The binder covers a largely helical surface of methylated-DNA--protein-cysteine methyltransferase, a DNA repair protein. The patch takes in the N-terminal helix of the chain shown, the end of another helix with the loop that follows it, and the C-terminal tail.

Target sequence: MTNFTEQVLGIIKSIPYGTVMTYGQISTYAGNPRGARQVSRILSSMSKKYGLPWHRVINSKGGISLSGEPGFIQGDLLSSEGVQVENKRINLKDYQHFLD

Starting binder, a nanobody: EVQLVESGGGVVQPGGSLRLSCAASGSTISRYILYWYRQAAGIERELIATIFSESFTFYVDSVKGRFTISRDNSENTMYLQMNSLRAEDTGLYYCAATLVRSRELPLYWGQGTLVTVSS

Folding the sequences together gives this model.
């Protein structure tokens, strides 16, 4: 497992219930600001194995970028945590978590 | 914008210790996530330690238990305590910073300090 991947996994696991982070935020926190696509690949390949809260990761516009059934599942999971989801969008001002 | 300057590098024997410093100016380090990277010859620069807060730190497996990242907000300085040094720890050590509440701002980098571990 690469150093970047270890940091990404730890950051994603740390996202609190009812909050979100963006792909770019996670990659920047893990020390690679240009690594958003790699974060997406880690989520797709490792979420089940590591029990990641993958549904708490959204794009920089506050949007659910997954299409079809996975996108609906993500929206439902976020709504079950009290996150307001409208037309596959989340208000980042209200729900984005920062590691401060 | 923050400016970062590393110091404390040098030559040590295997098993020895060094403490690196990263002095910041132009902004307070409490607003930043802070990092140590290292680069050995022929290898890409690698992240080795991160400090998000005094109680939230991250280490890669190769340094865990040997290196300790810390910061002192009153001195506006981050540190890396390196113990039980090995030949493979030889390299150029960089500090880096990013704003905690940024929307994907680039990392700010120091210029590096050289650590050589050889007998």
């Amino acid at each position: 497992m690469t150093n970047f991947t270890e940091q990404v996994l730890g950051i994603i696991k740390s996202i609190p219930y009812g909050t979100v982070m963006t792909y770019g935020q996670i990659s920047t926190y893990a020390g690679n600001p240009r690594g958003a696509r790699q974060v997406s690949r880690i989520l797709s390949s490792m979420s089940k194995k590591y029990g990641l809260p993958w549904h708490r990761v959204i794009n920089s516009k506050g949007g659910i970028s997954l299409s079809g059934e996975p996108g609906f599942i993500q929206g439902d999971l976020l709504s079950s945590e009290g996150v307001q989801v409208e037309n596959k969008r989340i208000n980042l001002k209200d729900y984005q978590h920062f590691l401060d | 914008e923050v400016q970062l300057v590393e110091s404390g590098g040098g030559v040590v024997q295997p098993g020895g210790s060094l403490r690196l410093s990263c002095a910041a100016s132009g902004s307070t380090i409490s607003r930043y996530i802070l990092y140590w990277y290292r680069q050995a010859a022929g290898i890409e620069r690698e992240l080795i330690a991160t400090i998000f807060s005094e109680s939230f730190t991250f280490y890669v497996d190769s340094v865990k238990g040997r290196f300790t990242i810390s910061r002192d907000n009153s001195e506006n300085t981050m540190y890396l305590q390196m113990n039980s040094l090995r030949a493979e720890d030889t390299g150029l050590y960089y500090c880096a910073a990013t704003l905690v509440r940024s929307r994907e701002l680039p990392l700010y980098w120091g210029q590096g300090t050289l650590v050589t571990v050889s007998s």

Numbering runs sequentially along each chain, not by an antibody scheme. All structures and binding outcomes here are computed, not measured.

At the start, binder Ile33 and Tyr35 in CDR1 meet target Tyr29. CDR2 lays phenylalanines against the target's N-terminal helix and Leu99, while CDR3 reaches target Thr28, the following loop and the tail. Each variant is compared with the working design, the best so far, initially the starting nanobody.

The variant T50H, F56M, L105R is predicted to bind far worse. In the working design, binder Phe56 rests against target Ser14 and Leu99, while binder Thr50 only grazes target Gln7, and binder Leu105 brushes target Thr28 and Pro33. The variant has no reliable placement on the target, so its contacts cannot be read, and no single edit can be blamed.

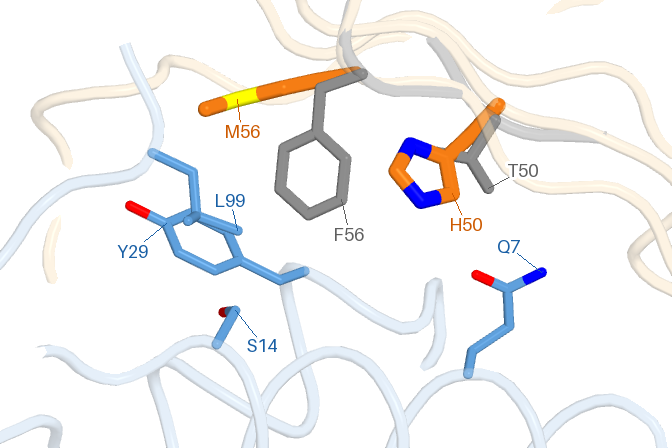
T50H and F56M overlaid on the earlier pose, with old side chains gray, new ones orange, and target Gln7, Ser14, Tyr29 and Leu99 blue. Only one of the repeated predictions is pictured each time, with dashes for its possible hydrogen bonds; the text follows the consensus of the predictions, so the two can differ.

F52M with L107E is expected to hurt. Binder Phe52 in CDR2 sits among target Ile11, Tyr29 and Leu99, and binder Leu107 in CDR3 lies against target Gly31 and Pro33. The new binding geometry is uncertain. Flexible methionine may fill the hydrophobic site less well than a ring, and glutamate brings charge to a nonpolar contact.

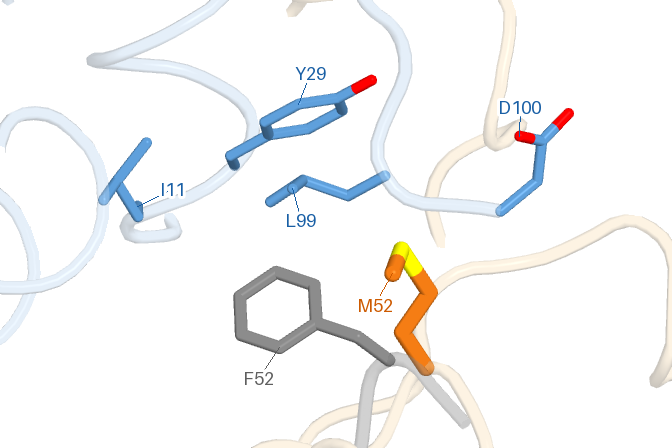
F52M overlaid on the earlier pose, with target Ile11, Tyr29, Leu99 and Asp100.

The CDR3 edits R101M, R103S and L105V are strongly disfavored by the calculation. Binder Arg101 leans on target Phe98 and forms a salt bridge with target Asp100, whereas binder Arg103 and Leu105 make only glancing contact. No dependable complex emerges. Methionine cannot keep the salt bridge, a plausible cause that this variant does not isolate.

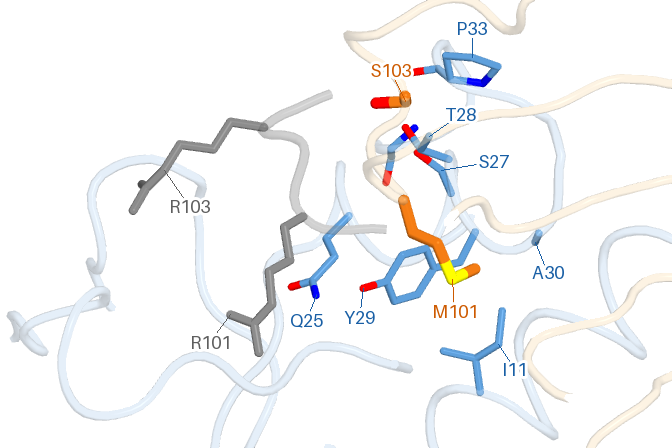
R101M and R103S overlaid on the earlier pose, with target residues including Thr28, Tyr29 and Pro33.

T98G, S102G and P106L, also in CDR3, are computed to be very unfavorable together. Binder Thr98 contacts target Thr28, binder Pro106 skims target Pro33, and binder Ser102 has no lasting partner. Adding glycines and removing a proline could loosen the loop, perhaps explaining why the variant cannot be placed with confidence.

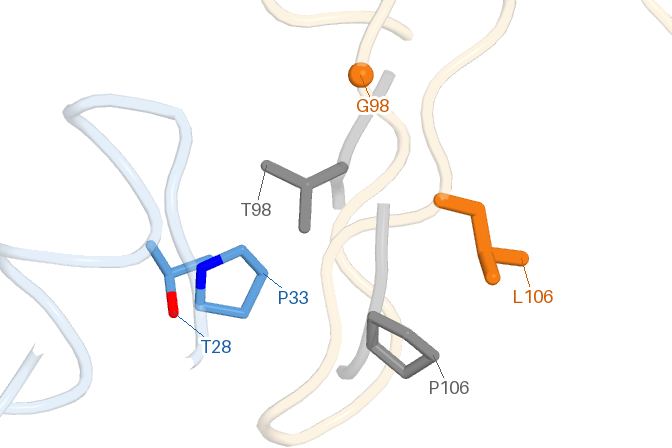
T98G and P106L with target Thr28 and Pro33.

With Y35S and F58Q, the nanobody is predicted to bind much worse. Binder Tyr35 hydrogen-bonds to the backbone of target Thr28 and Tyr29 and lies against target Tyr29 and Gly31. Binder Phe58 covers target Glu6 and Gln7. The new arrangement is unresolved, but both rings are gone, and serine is probably too short to reach the same backbone atoms.

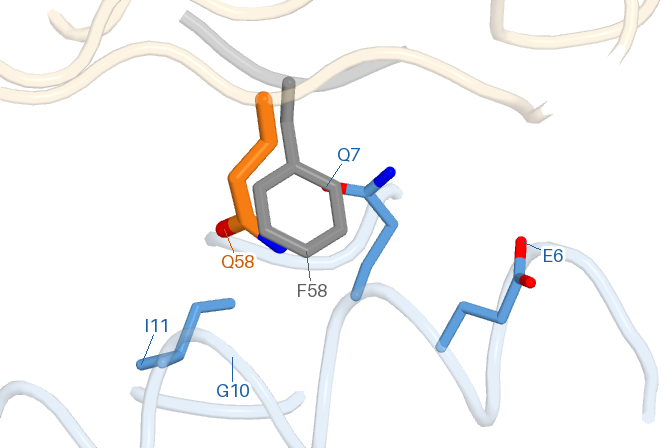
F58Q with target Glu6, Gln7, Gly10 and Ile11.

L107E alone is expected to hurt greatly. The leucine's contact with target Gly31 and Pro33 gives way to a complex too uncertain to interpret. A carboxylate there would presumably shed water without finding a compensating charge. This edit could therefore account for the earlier loss alongside F52M, although the contacts do not explain why that pair fares less badly.

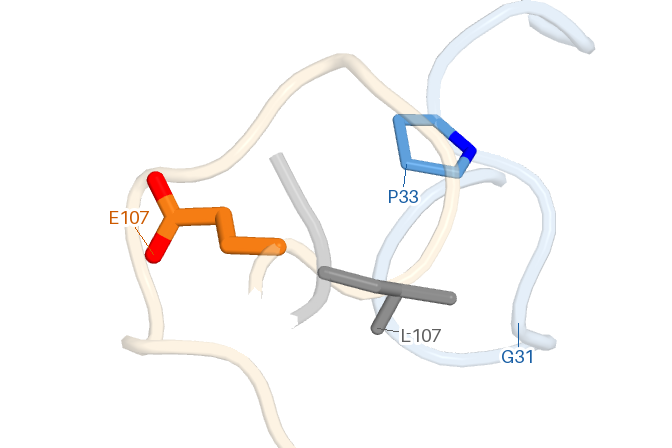
L107E overlaid on the earlier pose, with target Gly31 and Pro33.

The pair F56L and E104D is disfavored by the calculation. Binder Leu56 still meets target Leu99 but loses the phenylalanine's contact with target Ser14. In CDR3, binder Asp104 gives up the glutamate's faint touch on target Thr28. Both side chains are smaller, so reduced coverage is a reasonable explanation.

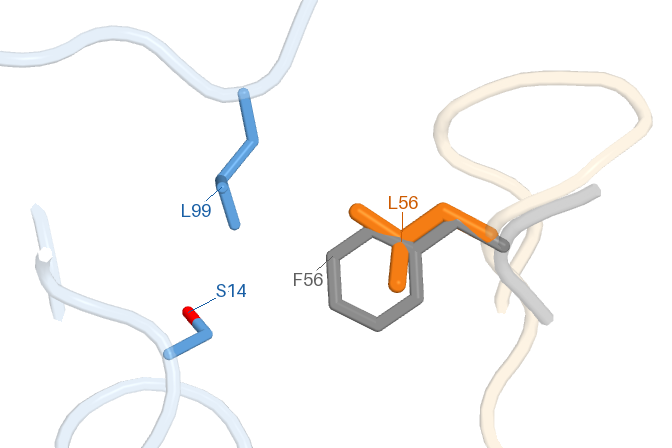
F56L with target Ser14 and Leu99.

I33F with Y35F is computed to be highly unfavorable. Phenylalanine at binder position 35 lacks the hydroxyl for bonding to the target backbone, and at position 33 it may crowd target Tyr29, where isoleucine fits. Without a trustworthy model of the complex, either explanation remains possible.

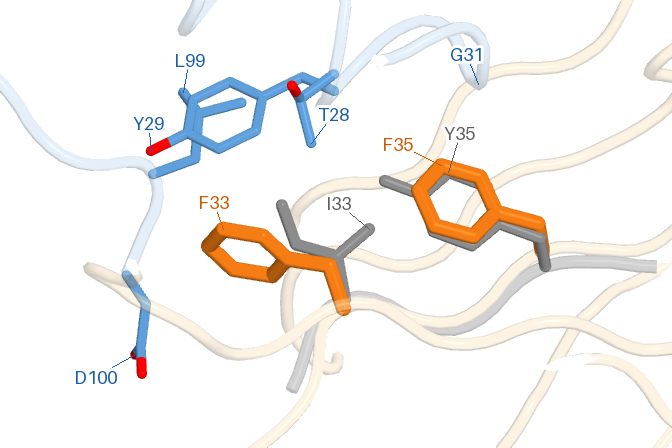
Y35F and I33F with target Thr28, Tyr29, Gly31, Leu99 and Asp100.

The calculation strongly disfavors I33D with L107S. Binder Ile33 offers nonpolar surface to target Tyr29, as binder Leu107 does to target Gly31 and Pro33. Small polar replacements probably weaken both contacts, and the variant settles into no clear orientation.

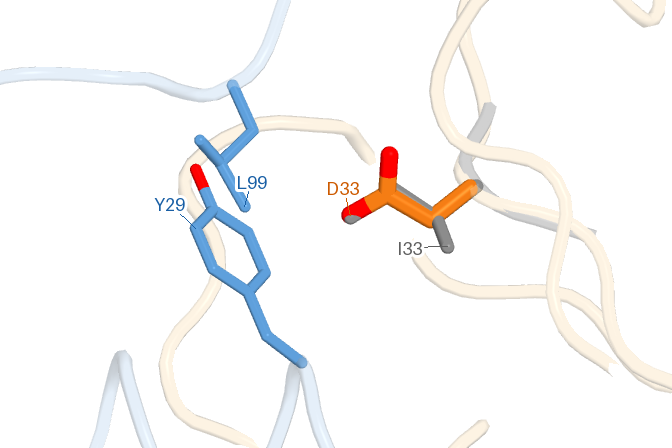
I33D overlaid on the earlier pose, with target Tyr29 and Leu99.

The pair F58L and E104D is predicted to bind better. Where binder Phe58 lies on target Glu6 and Gln7, Leu58 lies on Gln7 and Gly10, and binder Asp61 in the framework gains a backbone hydrogen bond to target Glu6. Binder Asp104 only brushes target Thr28 and Pro33. The smaller leucine may let the nanobody sit closer to the helix, though neither edit is tested alone. Both enter the working design.

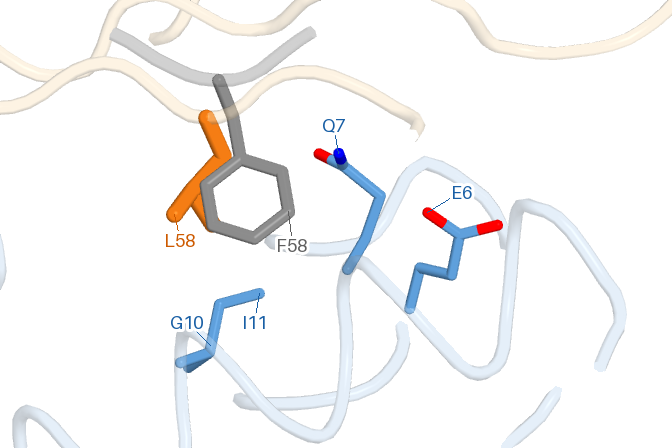
F58L with target Glu6, Gln7, Gly10 and Ile11.

Together, I33R, L58H and D104W are expected to hurt severely. They put a long charged side chain beside target Tyr29, a polar ring against target Gln7 and Gly10, and a bulky indole near target Thr28 and Pro33. Any of these could disturb the fit, and the predicted complex is too doubtful to say which.

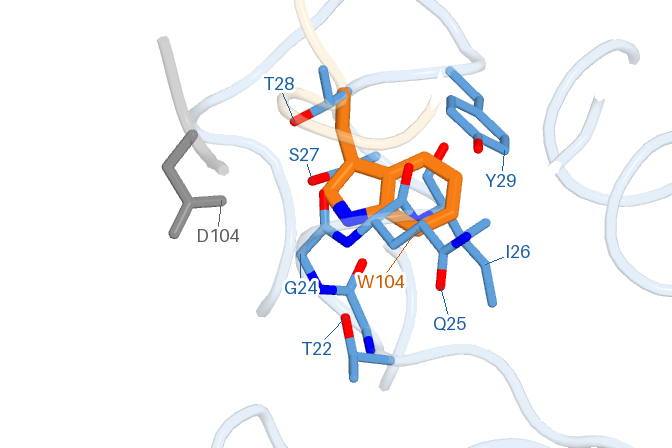
D104W overlaid on the earlier pose, with target residues Thr22 through Tyr29.

L105Q is computed to be favorable. Binder Leu105 makes only marginal contact with target Pro33, and Gln105 does the same, so the contacts do not explain the gain. A polar amide may simply suit the edge of the interface. The edit is carried forward.

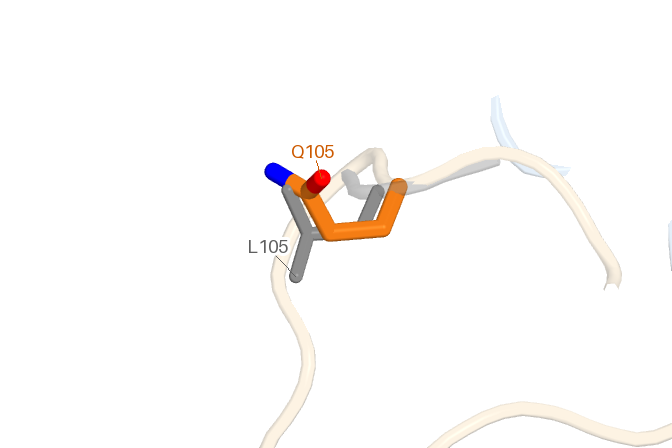
L105Q, with no target residue close enough to be drawn.

The CDR2 variant T50Y, F56Y is predicted to bind far worse. In the working design, binder Thr50 now hydrogen-bonds to target Gln7, and binder Phe56 still covers target Ser14 and Leu99. Tyrosine may be too large at position 50, or its hydroxyl poorly accommodated at 56. No reliable structure distinguishes these possibilities.

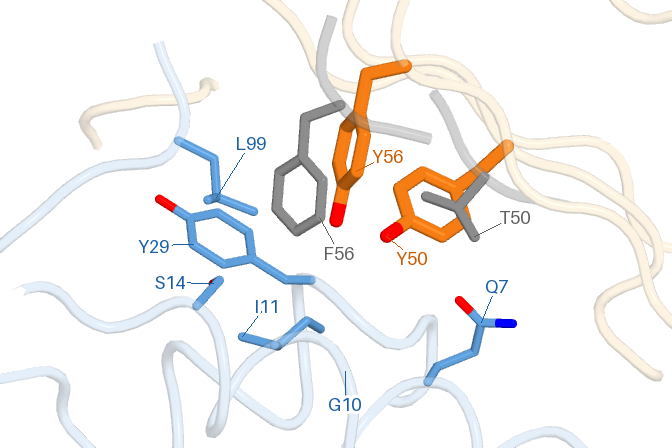
T50Y and F56Y with target residues including Gln7, Ser14 and Leu99.

D104Y is computed to be unfavorable. Binder Asp104 lightly touches target Gly24, Thr28 and Pro33, whereas Tyr104 finds no consistent partner. Binder Leu107 also loses its contact with target Gly31, suggesting that the larger residue shifts CDR3.

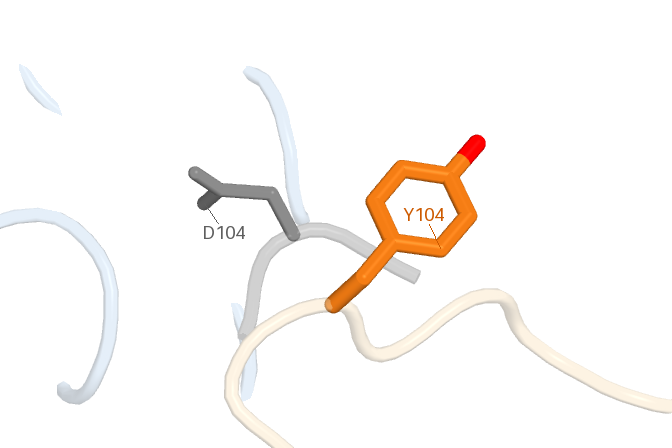
D104Y with the old binder overlaid on the new pose and no target residue close enough to be drawn.

Together, E54S, L58V and T98L are expected to help. Binder Glu54 in CDR2 has no stable contact, but Ser54 rests on target Leu99 and hydrogen-bonds to its backbone through both main chain and side chain. Neighboring binder Ser53 now meets target Asp100. Binder Val58 keeps the contacts with target Gln7 and Gly10 and adds a backbone hydrogen bond to Gln7, while binder Leu98 sits against target Thr28, which the threonine by now only grazes.

In exchange, binder Tyr35 loses its packing against target Tyr29, and hydrogen bonds disappear between binder Tyr37 and target Gly31 and between binder Val100 and target Tyr29. The gains appear to outweigh these losses, and all three edits join the working design.

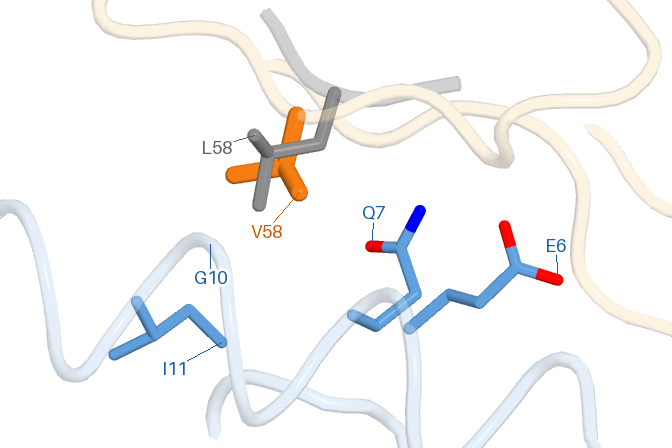
L58V with target Glu6, Gln7, Gly10 and Ile11.

The reversal S54E is strongly disfavored by the calculation. Without the serine that bonds to target Leu99, the binder has no convincing placement. This isolates binder Ser54 as important in the present design, probably because its short hydroxyl side chain can donate a hydrogen bond where glutamate cannot. Earlier designs tolerate Glu54, so its cost seems to depend on the accompanying edits.

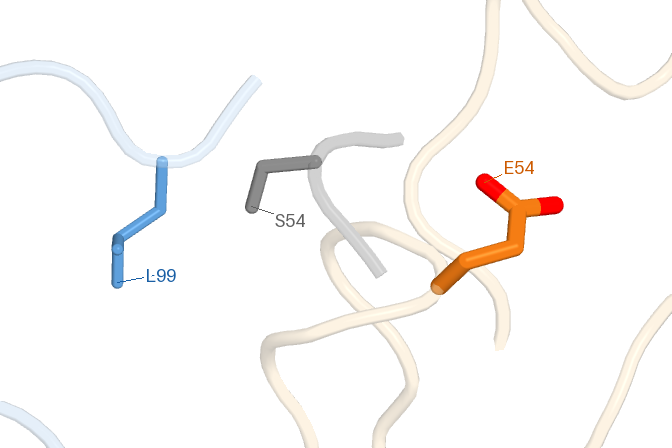
S54E overlaid on the earlier pose, with target Leu99.

The best design overall carries E54S, F58V, T98L, E104D and L105Q relative to the start. It is predicted to bind far better than the starting nanobody, with a confidently modelled interface.

Final sequence: EVQLVESGGGVVQPGGSLRLSCAASGSTISRYILYWYRQAAGIERELIATIFSSSFTVYVDSVKGRFTISRDNSENTMYLQMNSLRAEDTGLYYCAALLVRSRDQPLYWGQGTLVTVSS

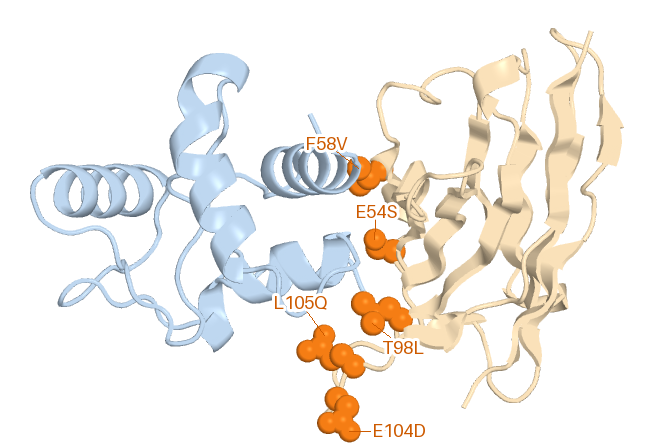
The whole final complex, with the target pale blue, the binder pale orange and side chains that differ from the start as orange spheres.

Against this target, the predictions favor a hydrophobic center bordered by well-placed polar groups. Binder Phe52 and Phe56 cover the patch formed by target Ile11, Ser14, Tyr29 and Leu99, binder Ile33 adjoins target Tyr29, and binder Leu98 meets target Thr28. Along the target's N-terminal helix, the favored binder has a compact aliphatic residue at 58 and a small hydrogen-bonding one at 50. Binder Tyr35 and Ser54 offer hydroxyls to the target backbone, and binder Arg101 pairs with target Asp100. At the rim, glutamine is preferred to leucine at binder position 105.

Single edits give the clearest predicted warnings: avoid glutamate at binder position 107, tyrosine at 104 and, in the final background, glutamate at 54. Combined edits argue more tentatively against charge or extra bulk at 33, large rings at 50, removing the hydroxyl at 35 or the positive charge at 101, and adding glycines to CDR3.